# Designing a nanobody against ribosomal protein bS20

The target is small ribosomal subunit protein bS20 from Planctomycetota: MPNTESAKKRVRQSAERNARNLWRKRRLKSDTGDFAKAIIGGDPVVAAAEMRKAARTLDKIAATGTIHKNTAARKKSRMAAKLATLTKAK

The starting nanobody, numbered sequentially rather than by an antibody scheme: QVQLQESGGGLVQAGGSLRLSCAASGYTSDAEVMGWYRQAPGKEREFVAAIISVGYTMYADSVKGRFTISRDNAKNTVYLQMNSLKPEDTAVYYCAAVPPSRGLSTYWGQGTQVTVSS

Modelled complex:
């Protein structure tokens, strides 16, 4: 029979996966928020650095299979487009 | 401790060219972003150009087509090639860098004067 130790192992592994997924979501939300704040602040060099930080998080999440690599690429492209708005006079 | 040293400023006639350099030291890998700002007397410091990675550059509209930013990662140095200079380009030019640290702090050079006479 599957014994109590096998059942405990499966519960523990499921909980660990859920915790890692939550940590990844929280990290991405934080990095995306930092980028958005930098865009509002209007400093292109700071915003570019925050974009690189968020892009690294997206690449890590995509590497785990949590999101598709095409999704990560599209999100990075959207950030690059927002960053480009900071080079306009005003 | 990150340190930035600008060079290459000077006096030049309108229509002329200058090449600024900024050497970075005090960290073991490439800065996340390096760039240039400038400040004319009585004006706010304004963005000029940034280089994020090879082939990924940004320019203020006022310098597009005239200025080119580039980077030599082996020397940890960023360059600003300034062509077709105008009197409006007269300013102190500052190098800026965000090193690969958790804080993402911006570090500034001491500045180099560029003066464009008409």
């Amino acid at each position: 029979m599957p014994n109590t130790e096998s059942a405990k192992k499966r519960v523990r592994q499921s909980a660990e996966r859920n915790a890692r997924n939550l940590w990844r979501k929280r990290r991405l939300k934080s990095d995306t928020g930092d980028f958005a704040k930098a865009i509002i602040g209007g400093d292109p060099v700071v915003a570019a650095a925050e974009m690189r930080k968020a892009a690294r998080t997206l690449d890590k999440i995509a590497a785990t299979g949590t999101i598709h690599k095409n999704t990560a690429a599209r999100k990075k492209s959207r950030m690059a487009a927002k960053l480009a708005t900071l080079t306009k006079a005003k | 401790q990150v340190q930035l040293q600008e060079s290459g400023g000077g006096l030049v006639q309108a229509g002329g060219s200058l090449r600024l350099s900024c050497a970075a030291s005090g960290y073991t890998s490439d800065a996340e972003v390096m760039g240039w700002y400038r400040q004319a007397p009585g004006k706010e410091r304004e963005f000029v150009a940034a280089i994020i990675s090879v082939g990924y550059t940004m320019y203020a509209d006022s310098v597009k087509g005239r200025f080119t930013i580039s980077r030599d990662n082996a020397k940890n140095t960023v360059y600003l090639q300034m062509n077709s200079l105008k009197p409006e380009d007269t300013a102190v030019y500052y190098c800026a860098a965000v090193p690969p640290s958790r804080g993402l702090s911006t570090y500034w050079g001491q500045g180099t004067q560029v003066t464009v006479s008409s």

All structures and binding effects here are computed predictions, not experimental findings.

## Glutamate 32 to aspartate, tyrosine 56 to phenylalanine, methionine 58 to leucine

The nanobody's Glu32 forms salt bridges with target Arg52 and Arg56. Its Tyr56 rests on target Met51, and its Met58 on target Pro44, Leu83 and Thr87. Where does this candidate stand against the starting design, our first reference?

Ahead, in predicted binding. Asp32 loses the salt bridges, but binder Asp30 gains a backbone hydrogen bond to target Arg52. Phe56 keeps its contact, and Leu58 keeps two of its partners. These greasy side chains may suit the largely nonpolar patch, though no substitution is tested alone. All three carry forward into the new reference.

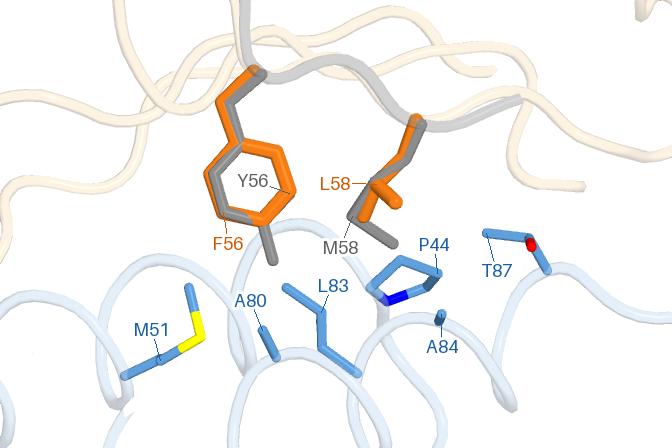
Methionine 58 to leucine and tyrosine 56 to phenylalanine near target Met51, Leu83 and Thr87, with old side chains gray, new ones orange and target residues blue. These views use one predicted model apiece and draw its polar contacts as dashes; the description keeps to bonds found in a majority of the models.

## Isoleucine 52 to methionine, serine 101 to phenylalanine, arginine 102 to proline

Binder Ile52, in CDR2, lies against target Ala48 and Arg52. In CDR3, Ser101 grazes target Lys53, and Arg102 sits near the like-charged target Arg27. What affinity change is expected?

A large decrease, with no reliable binding pose. Methionine may fit poorly, or proline may distort CDR3, but the effects cannot be separated.

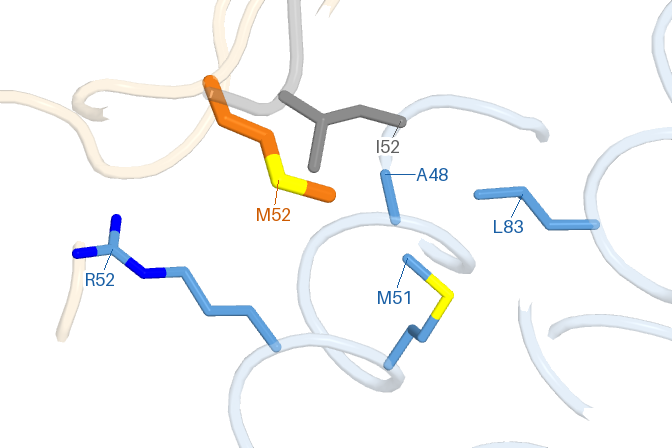
Isoleucine 52 to methionine near target Ala48, Met51 and Arg52.

## Valine 33 to leucine, serine 53 to arginine

Binder Val33, in CDR1, nestles against target Val45, Ala48, Ala49 and Arg52, while Ser53 just reaches that arginine. What would you expect these substitutions to do to binding?

Probably weaken it greatly: no convincing complex is predicted. Leucine may crowd the helix, and the added arginine may repel target Arg52.

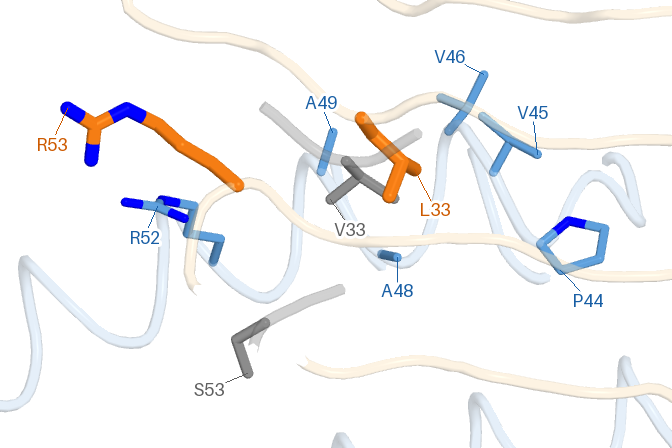
Valine 33 to leucine and serine 53 to arginine near target Val45, Ala48, Ala49 and Arg52.

## Alanine 31 to proline, valine 33 to alanine, serine 53 to aspartate

Binder Ala31 hydrogen-bonds through its backbone to target Arg52, which Val33 presses against and Ser53 skims. Is this an upgrade?

No, more of a predicted sidegrade. Asp53 forms a salt bridge with target Arg52, and Ala33 still covers target Ala48 and Ala49. However, binder positions 30 and 31 lose their backbone bonds, possibly offsetting the gain.

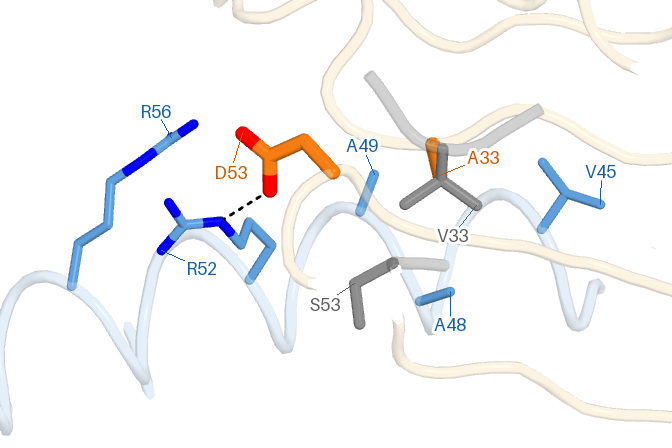
Valine 33 to alanine and serine 53 to aspartate near target Ala48, Ala49, Arg52 and Arg56.

## Phenylalanine 56 to leucine, tyrosine 59 to phenylalanine

Binder Phe56 leans on target Met51, and Tyr59 only brushes target Thr87. Where does this candidate stand?

Level with the reference in predicted binding. Leu56 mostly lets go of target Met51, but binder Ile52 now touches it, perhaps compensating. Phe59 remains peripheral.

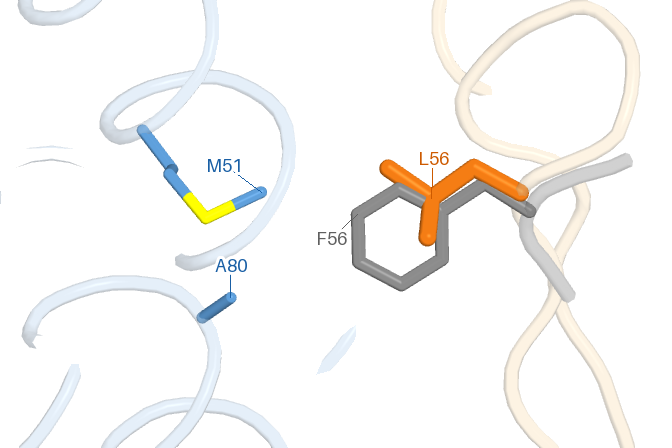
Phenylalanine 56 to leucine near target Met51 and Ala80.

## Serine 53 to asparagine, serine 101 to aspartate

These binder serines lightly touch target Arg52 and Lys53, respectively. What is the expected affinity change?

A decrease. Asn53 makes only faint contact, and Asp101 finds no lasting partner. Neither forms a salt bridge, but the contacts do not clearly explain the decline.

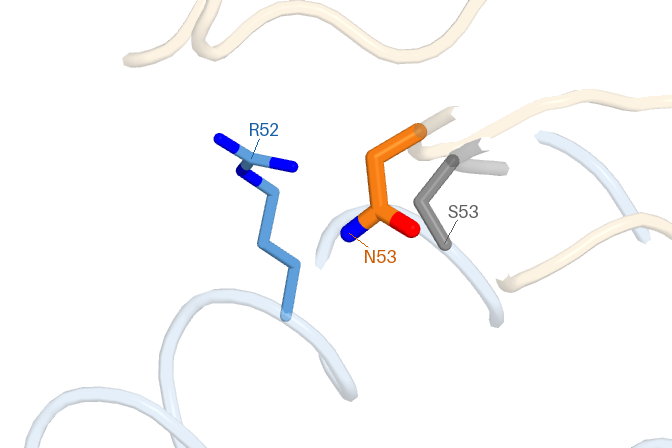
Serine 53 to asparagine beside target Arg52.

## Aspartate 30 to methionine, leucine 104 to arginine

Binder Asp30 makes a backbone hydrogen bond to target Arg52, and Leu104, in CDR3, lies on target Ala49 and Glu50. What might these substitutions do to binding?

Probably nothing. Met30 loses contact, while Arg104 pairs with target Glu50 but also approaches target Lys53 and Arg56. Attraction and repulsion may roughly cancel.

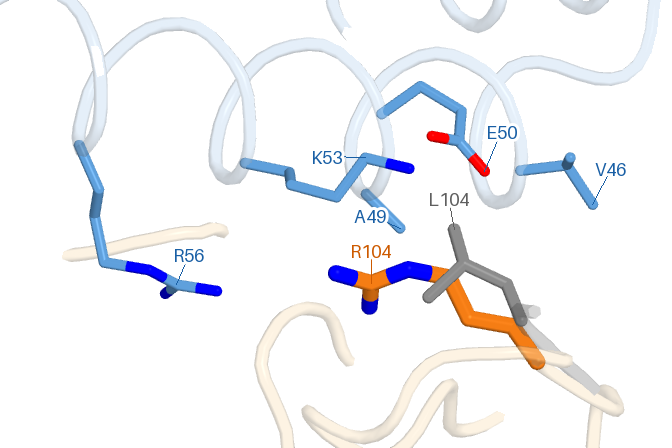
Leucine 104 to arginine near target Glu50, Lys53 and Arg56.

## Aspartate 32 to threonine, glycine 35 to proline, leucine 104 to isoleucine

Binder Asp32 and Gly35 have glancing contacts with target Arg52 and Val45, respectively, and Leu104 covers target Ala49 and Glu50. Is this an upgrade?

No, a predicted downgrade. Pro35 presses on target Val45, Thr32 stays marginal and Ile104 disengages. The pose shifts, costing framework Tyr37 its hydrogen bond to target Asp43, and framework Phe47 its hold on target Pro44 and Thr87. Proline's added bulk may be displacing the nanobody.

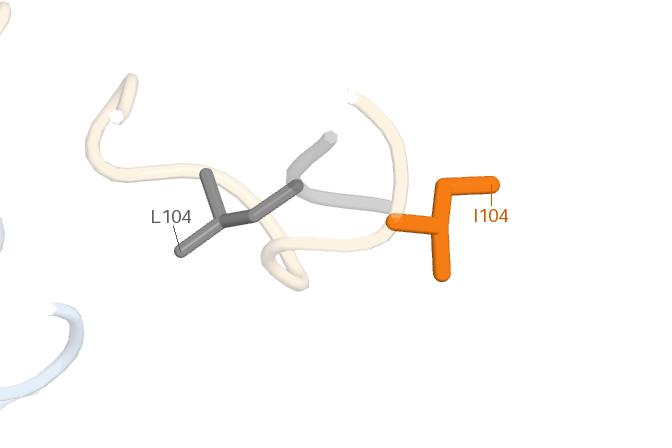
Leucine 104 to isoleucine, with the old binder laid onto the new pose and no target residue close enough to draw.

## Aspartate 32 to valine, phenylalanine 56 to asparagine, leucine 104 to glutamine

Binder Asp32 hardly reaches target Arg52, whereas Phe56 sits on target Met51, and Leu104 on target Ala49 and Glu50. How does this candidate compare?

It is predicted to draw level with the reference. Val32 gains a backbone hydrogen bond to target Arg52, while Asn56 and Gln104 lose their contacts. Those two hydrophobic contacts therefore seem dispensable here.

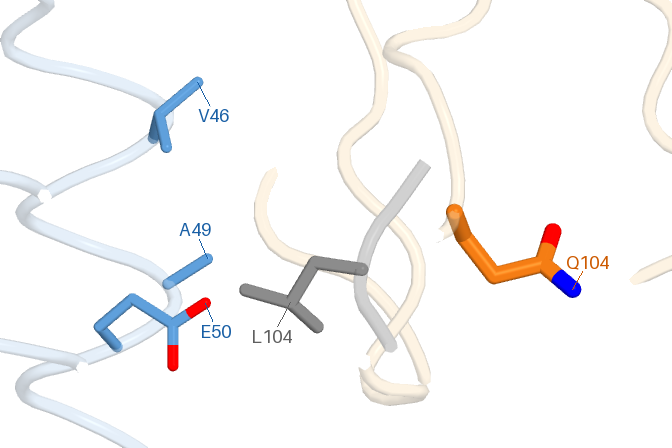
Leucine 104 to glutamine near target Val46, Ala49 and Glu50.

## Valine 33 to tyrosine, tyrosine 59 to serine, proline 100 to lysine

Binder Val33 fits against the target helix around Ala48, and Tyr59 grazes target Thr87. Pro100 skirts target Ala49, Arg52, Lys53 and Arg56. What affinity change is expected?

A steep decrease, without a dependable pose. Tyrosine may be too bulky at 33, and lysine brings positive charge toward an already positive patch.

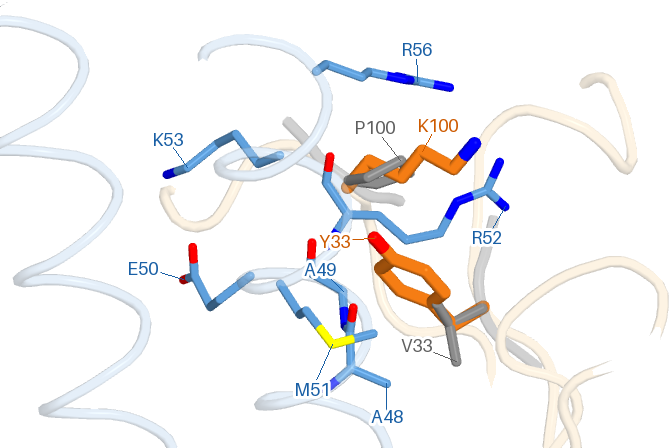
Valine 33 to tyrosine and proline 100 to lysine, laid onto the earlier pose near target Ala48, Arg52, Lys53 and Arg56.

## Aspartate 30 to glutamate, arginine 102 to phenylalanine

Binder Asp30 offers its backbone to target Arg52, and Arg102 lies near target Arg27. What would you expect for binding strength?

Probably a weakening. Glu30 loses the hydrogen bond, and Phe102 only brushes target Asp34. Methionine at 30 lost that bond too without an overall penalty, so the cause is uncertain.

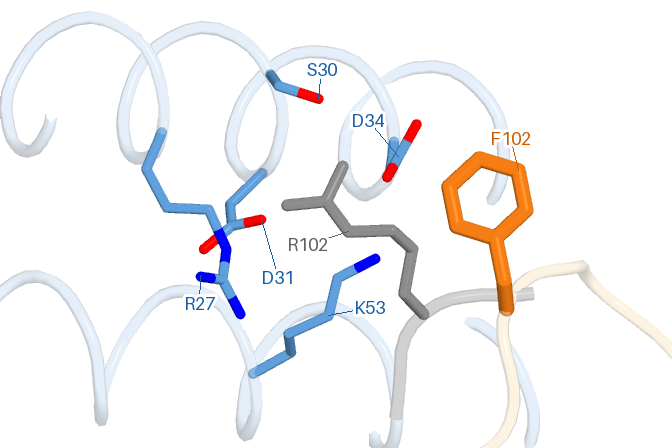
Arginine 102 to phenylalanine near target Arg27, Asp34 and Lys53.

## Alanine 31 to isoleucine, valine 33 to isoleucine

Binder Ala31 bonds through its backbone to target Arg52, and Val33 meets target Val45, Ala48, Ala49 and Arg52. Is this an upgrade?

No, a severe predicted downgrade, with no trustworthy pose. Even one extra carbon at 33 may be too much, although Ile31 could share the blame.

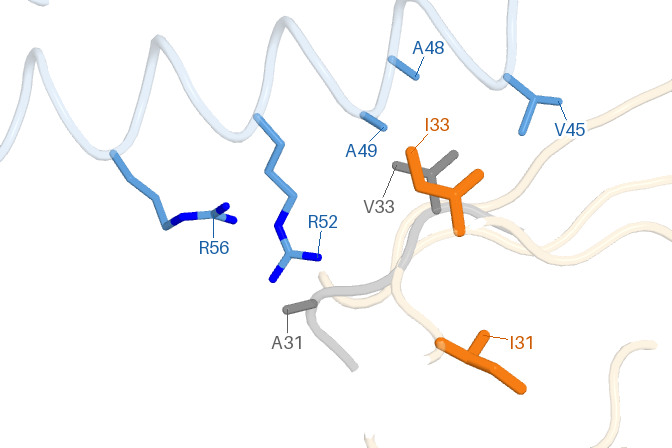
Valine 33 and alanine 31, each changed to isoleucine, near target Val45, Ala48, Ala49 and Arg52.

## Isoleucine 52 to leucine, leucine 58 to threonine, leucine 104 to proline

Binder Ile52 contacts target Ala48 and Arg52, Leu58 contacts target Leu83 and Thr87, and Leu104 contacts target Ala49 and Glu50. Where does this candidate stand?

Far behind the reference in predicted binding, with no settled pose. Three hydrophobic contacts change together. As with methionine earlier, losing the branch next to the backbone at 52 may contribute.

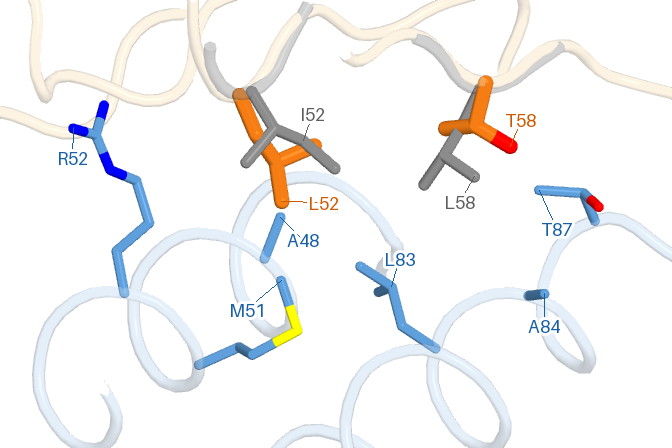
Isoleucine 52 to leucine and leucine 58 to threonine, laid onto the earlier pose near target Ala48, Arg52, Leu83 and Thr87.

## Alanine 31 to glycine, valine 33 to leucine, arginine 102 to aspartate

Binder Ala31 and Val33 both engage target Arg52, while Arg102 neighbors target Arg27. What is the expected affinity change?

A large decrease, and no credible complex. Every enlargement at 33 has accompanied this result, which suggests crowding, though other substitutions were always present.

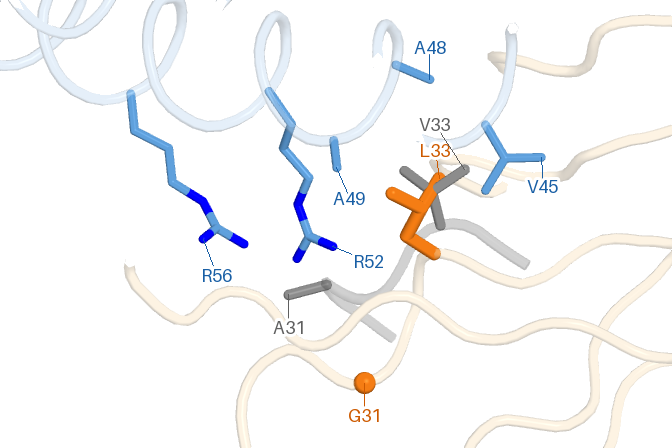
Valine 33 to leucine and alanine 31 to glycine near target Val45, Ala48, Ala49 and Arg52.

## Leucine 58 to threonine, arginine 102 to aspartate

Binder Leu58 rests on target Leu83 and Thr87, and Arg102 sits close to target Arg27. What might this pair do to binding?

Probably weaken it sharply, as no reliable pose emerges. Threonine may be too short and polar for this patch. Aspartate might attract target Arg27, but could also be repelled by target Asp34.

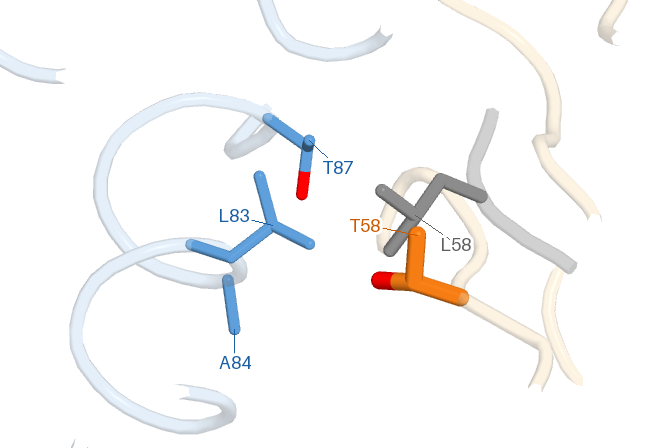
Leucine 58 to threonine near target Leu83, Ala84 and Thr87.

## Valine 33 to alanine, isoleucine 52 to threonine

Binder Val33 and Ile52 both press on target Ala48 and Arg52, with Val33 also reaching target Val45 and Ala49. Is this an upgrade?

Yes, a predicted upgrade. Ala33 retains target Ala48 and Ala49, and Thr52 retains target Ala48 and Arg52. Binder Asp32 now touches target Ala49 and forms a salt bridge with target Arg56, although binder Asp30 and Asp61 lose hydrogen bonds. Smaller side chains may let the helix settle more comfortably. Both substitutions join the reference.

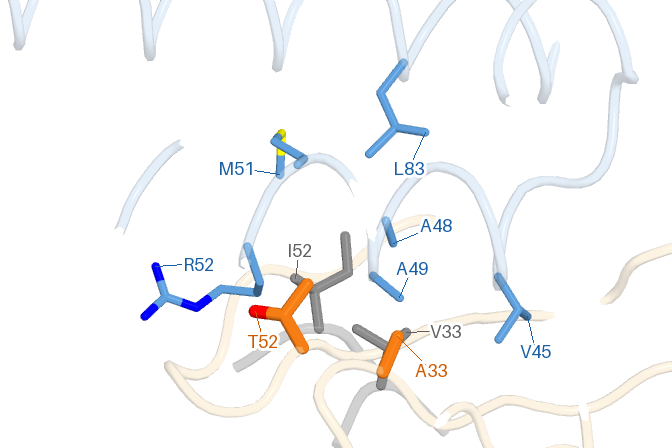
Valine 33 to alanine and isoleucine 52 to threonine near target Ala48, Ala49 and Arg52.

## Serine 53 to aspartate, threonine 106 to alanine

Binder Ser53 now hydrogen-bonds to target Arg52, and Thr106 skims target Val46. Where does this candidate stand?

Ahead of the reference in predicted binding. Asp53 forms salt bridges with target Arg52 and Arg56, and binder Leu104 picks up target Asp34 and Lys37. Ala106 stays marginal, so charge pairing is the likelier explanation. Asp53 appeared earlier in a level candidate, suggesting that its context matters. Both substitutions carry forward.

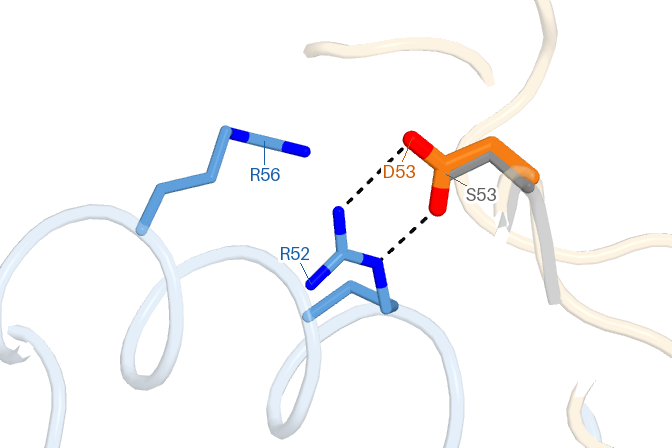
Serine 53 to aspartate beside target Arg52 and Arg56.

## Valine 98 to alanine, leucine 104 to methionine

In CDR3, Val98 covers target Val45, Val46 and Ala49, while Leu104 meets target Asp34, Lys37 and Glu50. What affinity change is expected?

A decrease. Ala98 scarcely reaches the helix, Met104 disengages, and binder Phe47 and Ala50 lose target Val45. A new salt bridge from binder Arg102 to target Asp34 apparently cannot repay the lost packing.

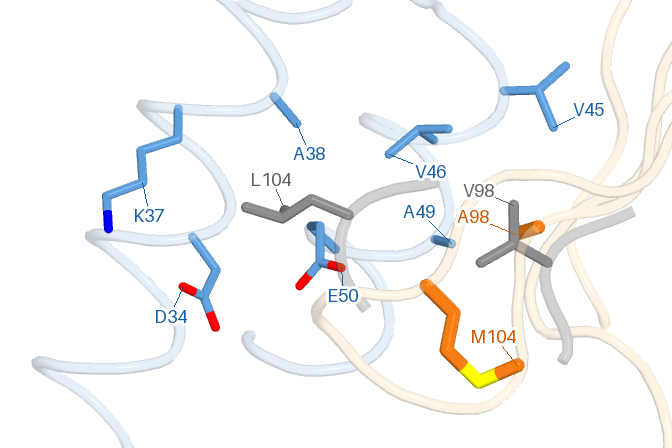
Valine 98 to alanine and leucine 104 to methionine near target Asp34, Lys37, Val45, Val46 and Ala49.

## What this target wants from a binder

The best design carries Asp32, Ala33, Thr52, Asp53, Phe56, Leu58 and Ala106. It has a confidently modelled interface and is predicted to bind far better than the start.

Its sequence: QVQLQESGGGLVQAGGSLRLSCAASGYTSDADAMGWYRQAPGKEREFVAAITDVGFTLYADSVKGRFTISRDNAKNTVYLQMNSLKPEDTAVYYCAAVPPSRGLSAYWGQGTQVTVSS

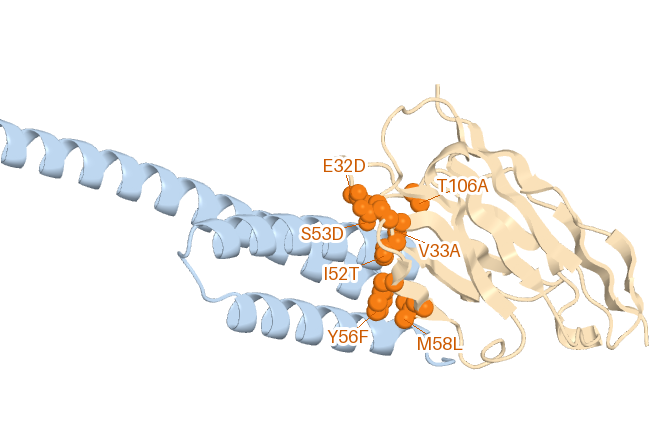
The final complex, with the target pale blue, the binder pale orange and side chains that differ from the start as orange spheres.

The predictions favor a close nonpolar fit around target Pro44, Val45, Val46, Ala48 and Ala49. The binder supplies it through a small Ala33, a hydrophobic Val98 and the framework aromatics Tyr37 and Phe47, with Tyr37 also hydrogen-bonding to target Asp43. Alongside, they favor compact Thr52 against target Arg52, acidic side chains at binder positions 32 and 53 facing target Arg52 and Arg56, and leucine at 58 over target Leu83 and Thr87. Binder Phe56 and Leu104 add contacts but appear more replaceable.

They disfavor candidates with anything larger than valine at binder position 33, methionine or leucine at 52, threonine at 58, proline at 35, alanine at 98, or positive charge at 53 or 100. Candidates replacing binder Arg102 also fare poorly. Because substitutions always came in groups, each of these preferences remains an inference.